# Nanobody design against 5-hydroxyisourate hydrolase

The target is 5-hydroxyisourate hydrolase from Candidatus Kentron sp. LFY.

Target sequence: MMNISVHILDMADGRGATEVPIRLEREISPGQSIVVFVGITLPDGRRMDLLPKKAPMGIYRMIIDSGAYFARRDIVARFPRILITFRADQDVNYHLPVYIGPHAFQTYRGS

Starting nanobody, numbered sequentially along the chain: QVQLVESGGGSVQAGGSLRLSCAASGNTYRILIMGWFRQGPGKEREGVASIVRYFGDTYYTDSVKGRFTISQDNAKNTIYLQMNSLKPEDTAMYFCAGAEYDYLSPLDPANYKYWGRGTQVTVSS

Structure prediction before any mutation:
């Protein structure tokens, strides 16, 4: 069953970025999206099973509120919000690893 | 420890307005969605309006669309419900609630973990 997971890591110490606000959207037509999931990362920086059962294939967008995470640490992040658009077009789990820092971020397809 | 405290309830004649406030305190960064629920005499608790705190999306039950507006002041950890054109059927105990996530059911009370004690709204005809 197709699903999406995320793991957010803090660049400074390599540990999970806990309680980071995240939002997942699905594009339904050009310029139009719907909200699929809102939540926070768990203490280890992970969130699994972001899609409900029978979620459609398509183009998804992950929005990560890195700014809220760093503000709790008294840091002003250069990238207060990170937006990652990706294609989910196969019946697999799409794992999204994201490293965040106040002045940089990095992502790739994990699995 | 999260506490939600409602204020602004009261009595008003039909057609009038009230503004409810809900101040959140404690470890509130875990609360990603806040909302207003109501329970009238002999009825089940129902969702009225909700807002996604950091992202700003709003949701309304059909019977209040165009009359009620949910808003937030994240600096004060407070949400508001502006209730205009009030009707006698809006009479209910109004509860503030908070949730840590949602799968597109932002007005379902089962998804909310934190609850206030409620504030009474009475609309006389």
């Amino acid at each position: 069953m197709m699903n999406i997971s995320v793991h957010i890591l803090d660049m400074a110490d390599g540990r999970g970025a806990t309680e980071v606000p995240i939002r997942l959207e699905r594009e339904i037509s050009p310029g139009q999206s719907i909200v699929v999931f809102v939540g926070i990362t768990l203490p280890d920086g992970r969130r699994m099973d972001l899609l409900p059962k029978k979620a459609p294939m398509g183009i998804y967008r992950m929005i990560i509120d890195s700014g809220a995470y760093f503000a709790r640490r008294d840091i002003v992040a250069r990238f207060p919000r990170i937006l990652i658009t990706f294609r989910a077009d196969q019946d697999v789990n799409y794992h999204l690893p994201v490293y965040i820092g106040p002045h940089a971020f990095q992502t790739y397809r994990g699995s | 420890q999260v506490q939600l405290v409602e204020s602004g309830g009261g009595s008003v004649q039909a057609g009038g307005s009230l503004r409810l406030s809900c101040a959140a305190s404690g470890n509130t960064y875990r609360i990603l969605i806040m909302g207003w629920f109501r329970q009238g005499p002999g009825k089940e608790r129902e969702g009225v309006a909700s807002i996604v705190r950091y992202f700003g999306d709003t949701y309304y039950t059909d019977s209040v669309k165009g009359r009620f507006t949910i808003s937030q002041d994240n600096a004060k950890n407070t949400i508001y419900l502006q209730m205009n054109s009030l009707k006698p059927e809006d009479t209910a105990m109004y509860f503030c609630a908070g949730a840590e996530y949602d799968y597109l059911s932002p007005l379902d009370p089962a998804n909310y973990k934190y609850w206030g004690r409620g504030t009474q709204v009475t609309v006389s005809s």

All structures and binding outcomes here are computed predictions, and none comes from an experiment.

## Mutant 1

The binder changes are arginine 30 to serine (CDR1), tyrosine 59 to tryptophan (CDR2) and aspartate 102 to tyrosine (CDR3). The starting design has no reliable placement on the target, so its contacts are unknown. Predicted binding is reduced. The mutant's placement is also uncertain, leaving the loss unexplained.

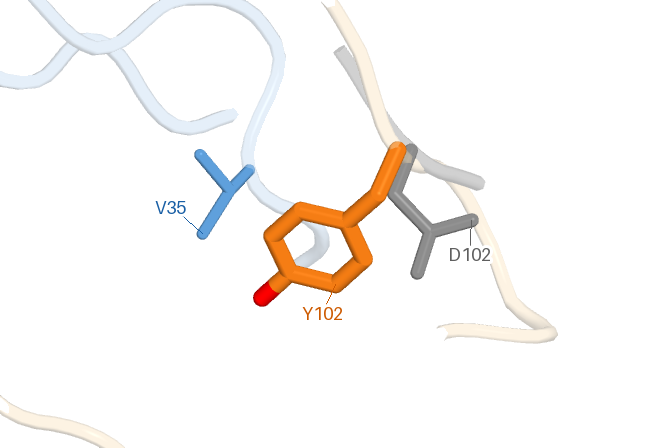
Aspartate 102 to tyrosine near target Val35, with the old binder overlaid on the new pose (old side chain gray, new orange, target residues blue). In every panel, a dashed line is a polar contact in that particular model; some don't hold up in repeat predictions, and the text doesn't count them.

## Mutant 2

Again from the start, the binder takes arginine 30 to tyrosine and, in CDR3, tyrosine 103 to glutamate. The pair is computed to be unfavorable, with no trustworthy contacts to show why.

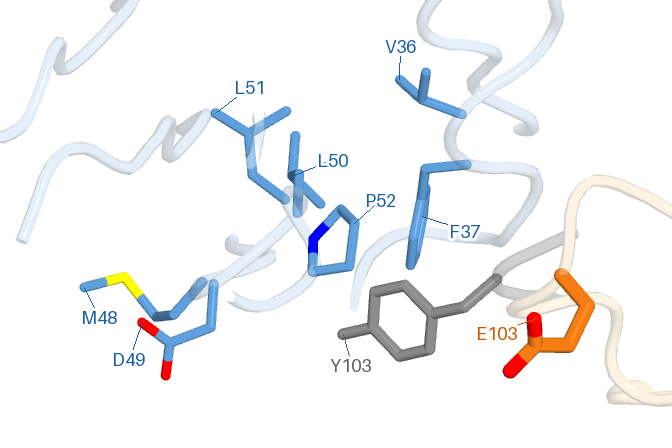
Tyrosine 103 to glutamate, with target Phe37, Leu50 and Pro52 among the residues drawn.

## Mutant 3

Aspartate 57 to glutamate in CDR2 accompanies leucine 104 to aspartate in CDR3, neither with known partners. Predicted binding is essentially unchanged. The pose remains doubtful, and the start stays the running best.

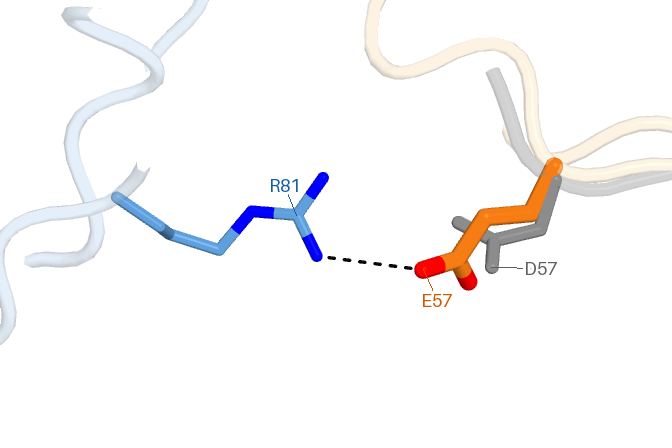
Aspartate 57 to glutamate near target Arg81, with the old binder overlaid on the new pose.

## Mutant 4

The only change is phenylalanine 55 to histidine, at a CDR2 position whose contacts are unresolved. The result is a predicted loss. A more polar ring may be less suitable here, but no dependable structure supports that reading.

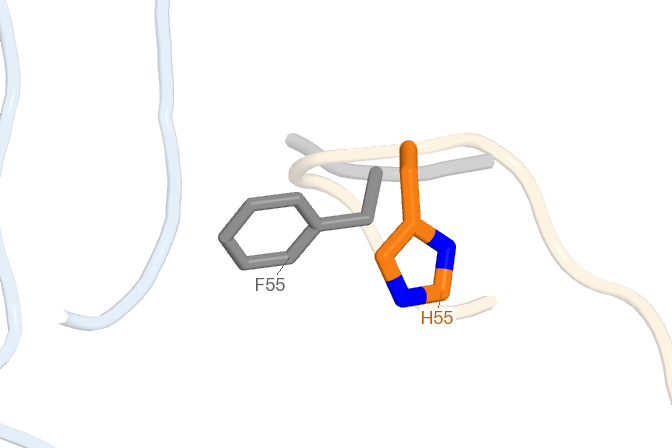
Phenylalanine 55 to histidine, with the old binder overlaid on the new pose and no target residue close enough to draw.

## Mutant 5

Leucine 32 to isoleucine in CDR1 joins aspartate 102 to valine in CDR3, both without established contacts. The predicted gain is large, and this becomes the running best.

A credible interface now appears. Binder Ile32 rests against target Pro21, Val38, Gly39 and Ile40, while binder Val102 forms a backbone hydrogen bond with target Val38. Beta-branched hydrophobic residues plausibly suit these nonpolar strands, and valine favors the extended backbone needed for strand pairing. Neither change can be credited alone.

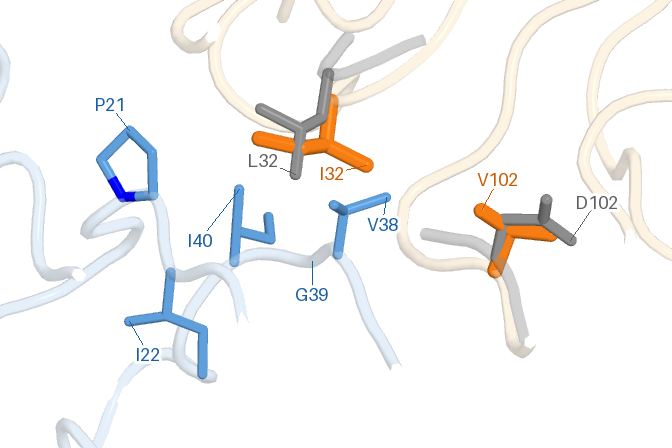
Leucine 32 to isoleucine and aspartate 102 to valine, with target Pro21, Ile22, Val38, Gly39 and Ile40.

## Mutant 6

Leucine 104 to methionine alters a CDR3 residue that touches target Val36 and shares a backbone hydrogen bond with it. The change is predicted to be tolerated, but is not carried forward. Methionine loses the hydrogen bond yet still lies against Val36, perhaps a sufficient hydrophobic substitute.

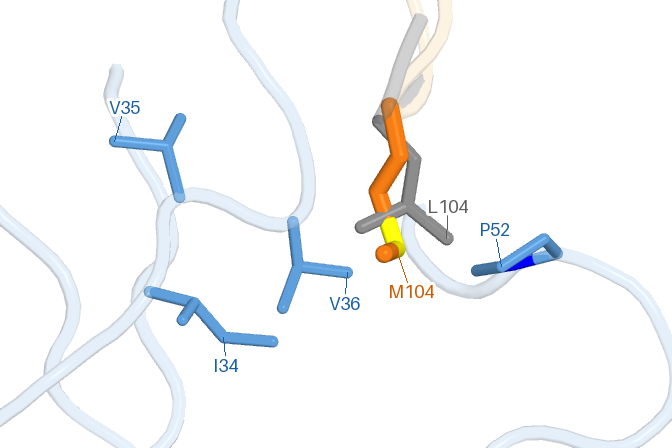
Leucine 104 to methionine beside target Ile34, Val35, Val36 and Pro52.

## Mutant 7

Valine 102 to tryptophan enlarges the binder residue whose backbone pairs with target Val38. This is computed to be unfavorable. Tryptophan keeps that bond and adds contact with target Val35 and Val38, but the backbone bond between binder Glu100 and target Ile40 disappears. The bulky ring may disturb the neighboring strand pairing.

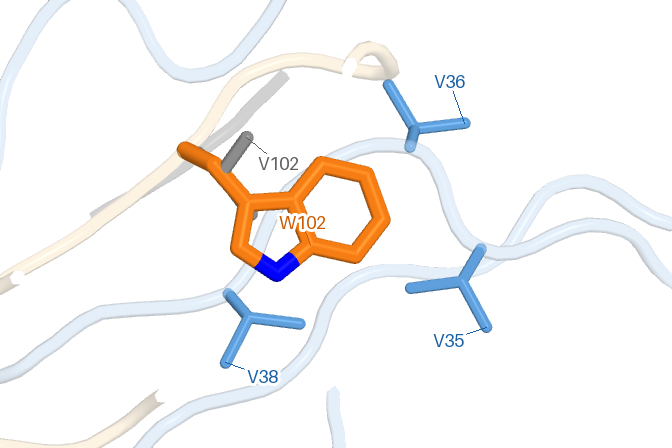
Valine 102 to tryptophan beside target Val35, Val36 and Val38.

## Mutant 8

CDR1 takes tyrosine 29 to arginine and isoleucine 33 to valine, and CDR2 takes valine 52 to leucine. Beforehand, Tyr29 touches target Arg72, Ile33 has no stable partner, and Val52 meets target Val38. Predicted binding is improved, making this the running best.

Binder Arg29 forms a salt bridge with target Glu19 while staying against the like-charged Arg72. Binder Val33 and Leu52 both touch target Val38, and binder Tyr59 reaches target Val35. Binder Ile32 and Glu100 lose their links to target Ile40, as does Tyr101 to target Arg47. The salt bridge may outweigh these costs, though its contribution is not isolated.

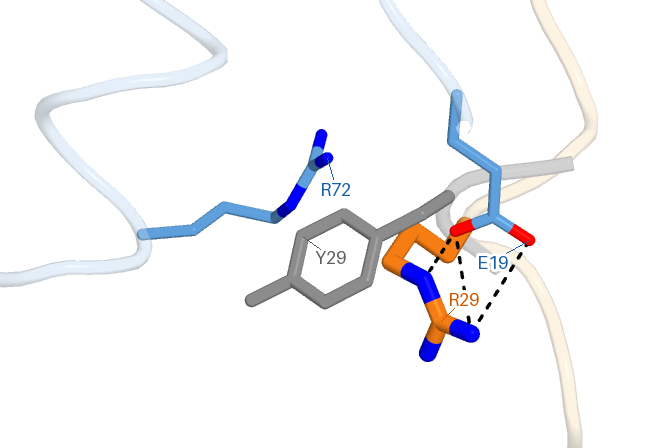
Tyrosine 29 to arginine with target Glu19 and Arg72.

## Mutant 9

Proline 106 to leucine replaces a CDR3 residue with no persistent target contact. The change is predicted to be advantageous and is kept. Leucine only grazes target Val38, which binder Val33 stops touching, so contacts hardly explain the gain. Removing proline's backbone constraint may help the loop settle.

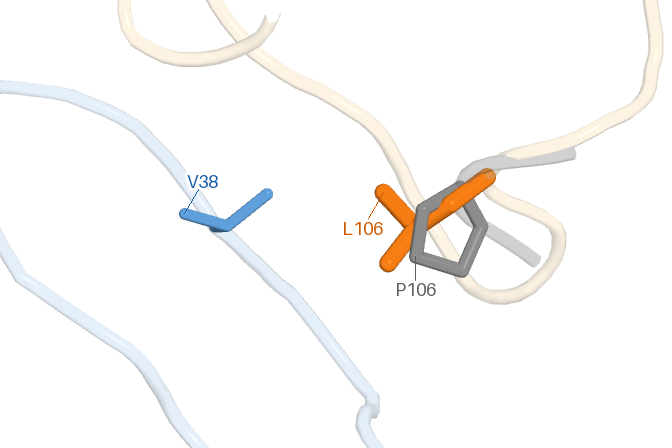
Proline 106 to leucine near target Val38.

## Mutant 10

The binder changes are isoleucine 32 to leucine, tyrosine 54 to asparagine (CDR2) and tyrosine 101 to phenylalanine (CDR3). Ile32 contacts target Pro21, Val38 and Gly39; Tyr54 contacts target Pro21 and Ala68; Tyr101 contacts target Phe37. Together they give a predicted loss.

Leu32 and Phe101 retain those partners, with Leu32 adding target Ile40 and binder Val33 regaining target Val38. Asn54 no longer reaches Ala68, so the missing ring is one plausible cause, alongside the altered branching at 32.

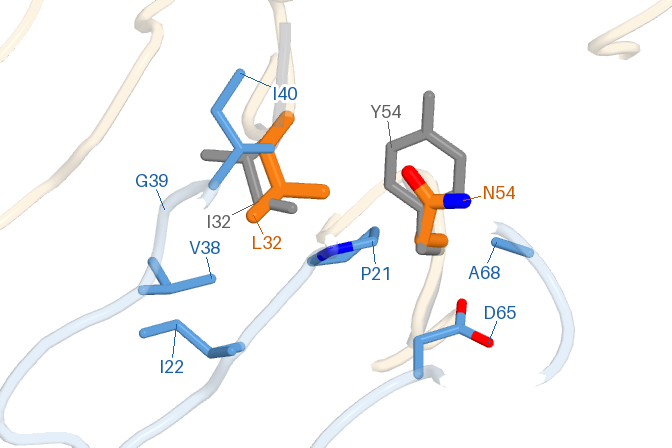
Isoleucine 32 to leucine and tyrosine 54 to asparagine, with target residues including Pro21, Val38, Ile40 and Ala68.

## Mutant 11

Next comes tyrosine 103 to glycine. This CDR3 tyrosine lies against target Phe37, Leu50, Leu51 and Pro52 and hydrogen-bonds to the backbone of target Asp49. Predicted binding is sharply reduced.

Glycine merely brushes target Val35, Val36 and Phe37, and binder Leu104 shifts from target Pro52 to Val36. The tyrosine probably anchors CDR3 between strand and loop, and glycine's flexibility may add to the cost.

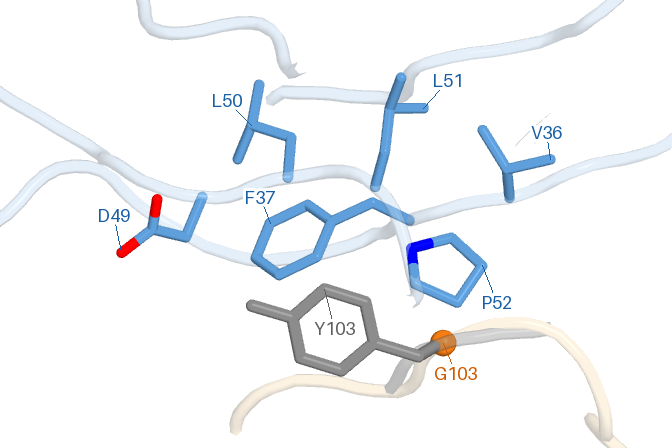
Tyrosine 103 to glycine, with target Val36, Phe37 and Asp49 through Pro52.

## Mutant 12

Isoleucine 32 to asparagine and tyrosine 54 to glutamate alter two binder residues that together cover target Pro21, Val38, Gly39 and Ala68. The pair is predicted to be severely damaging.

Asn32 only skims target Gly39 and Ile40, while Glu54 keeps Pro21 but sits near negatively charged target Asp65. Binder Arg29, Arg30 and Phe55 each lose a contact, although Val33 gains one. Poorer hydrophobic coverage and charge repulsion probably both contribute.

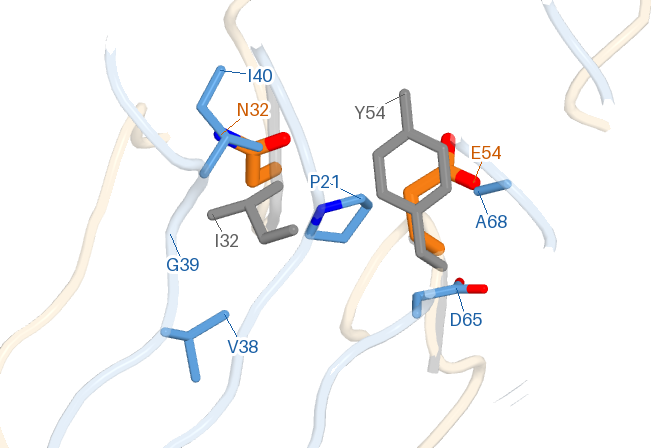
Tyrosine 54 to glutamate and isoleucine 32 to asparagine, with target residues including Pro21, Gly39, Ile40 and Asp65.

## Mutant 13

The binder receives leucine 52 to proline, tyrosine 54 to asparagine and valine 102 to arginine. Leu52 and the Val102 backbone engage target Val38, while Tyr54 meets target Pro21 and Ala68. A large predicted loss follows, and the binder can no longer be placed reliably. Proline may distort CDR2 and arginine may fit the nonpolar strand poorly, but the three effects cannot be separated.

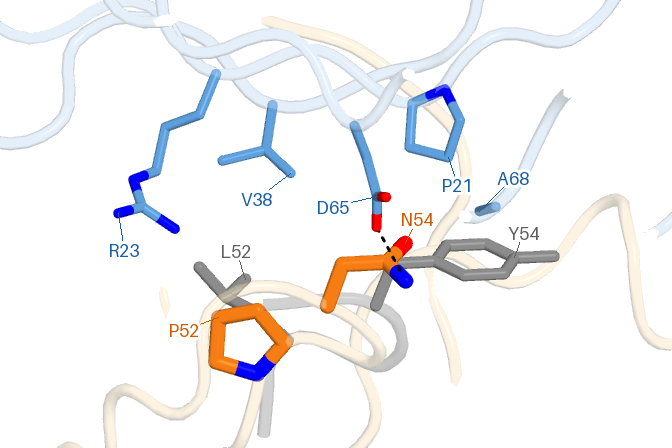
Tyrosine 54 to asparagine and leucine 52 to proline, with target Pro21, Arg23, Val38, Asp65 and Ala68.

## Mutant 14

Arginine 53 to threonine in CDR2 comes with serine 105 to aspartate and asparagine 111 to glutamine in CDR3. None of the old residues consistently touches the target. The set is computed to be favorable and becomes the running best. The new residues make no lasting contacts either, so any benefit may come through loop shape or overall charge.

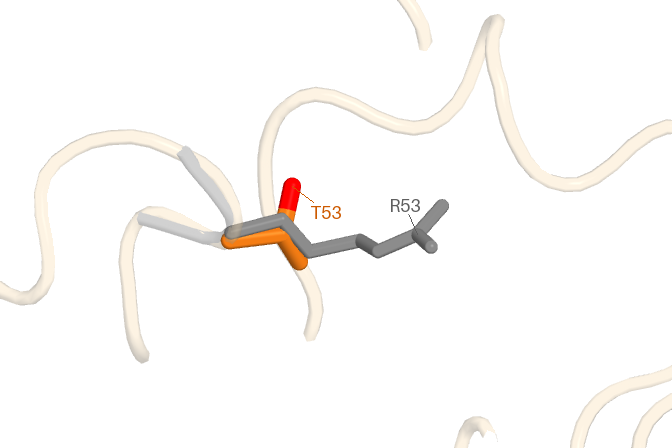
Arginine 53 to threonine, with no target residue near enough to show.

## Mutant 15

The binder changes are arginine 30 to tryptophan, tyrosine 103 to asparagine and leucine 104 to isoleucine. Arg30 forms a salt bridge with target Glu19 and touches Ile40; Tyr103 spans target Phe37 and the Asp49 to Pro52 loop; Leu104 engages target Val36 and Pro52. The combination is computed to be strongly unfavorable.

Trp30 touches both former partners without the salt bridge, and Ile104 preserves its contacts while adding packing with Val36. Asn103 makes only a hydrogen bond to the backbone of target Leu50. Given mutant 11, losing the aromatic anchor is the likeliest cause.

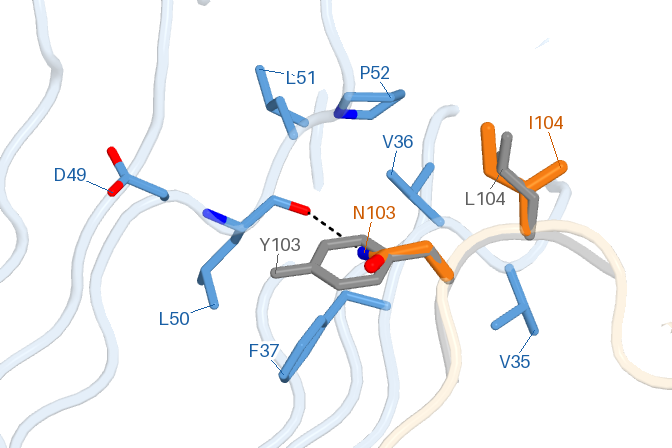
Tyrosine 103 to asparagine and leucine 104 to isoleucine, with target residues including Val36, Phe37, Leu50 and Pro52.

## Mutant 16

The binder takes arginine 30 to lysine, isoleucine 32 to valine and leucine 106 to valine. Arg30 engages target Glu19 and Ile40, Ile32 covers target Pro21, Val38 and Gly39, and Leu106 now touches target Val35. Predicted binding is about the same, so the running best stands.

Lys30 loses the salt bridge and only grazes Ile40, Val32 loses Pro21, and Val106 scarcely reaches Val35. These thinner contacts do not explain the tolerance, though each change preserves side-chain character.

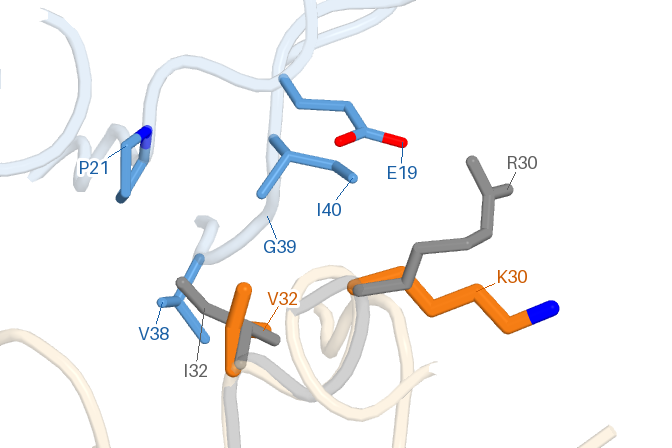
Isoleucine 32 to valine and arginine 30 to lysine, with target Glu19, Pro21, Val38, Gly39 and Ile40.

## What the target wants from a binder

The overall best is mutant 14, which also carries the changes of mutants 5, 8 and 9. It has a confidently modelled interface and a large predicted gain over the start.

Final sequence: QVQLVESGGGSVQAGGSLRLSCAASGNTRRIIVMGWFRQGPGKEREGVASILTYFGDTYYTDSVKGRFTISQDNAKNTIYLQMNSLKPEDTAMYFCAGAEYVYLDLLDPAQYKYWGRGTQVTVSS

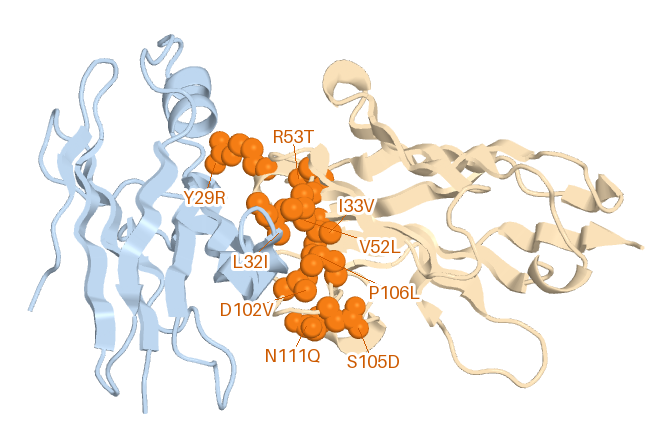
The final complex, with the target pale blue, the binder pale orange and side chains that differ from the start as orange spheres.

The predictions favor a CDR3 that pairs with the target's strand, with backbone bonds from binder Val102 and Leu104 to target Val38 and Val36. Position 102 does better with compact valine than tryptophan, position 104 accepts leucine or methionine, and position 106 prefers leucine to proline. The clearest side-chain requirement is binder Tyr103, set against target Phe37 and the Asp49 to Pro52 loop.

Around target Pro21 and Val38, the favored designs place hydrophobic binder residues: isoleucine or valine at 32, leucine at 52, and aromatic rings at 54 and 55. Modelled salt bridges join binder Arg29 and Arg30 to target Glu19, and binder Asp57 to target Arg23, although the one from Arg30 appears dispensable.

The predictions argue most directly against removing the ring at binder position 103. On the weaker evidence of combined changes, they also disfavor a polar residue at 32, asparagine or glutamate at 54, proline at 52 and arginine at 102.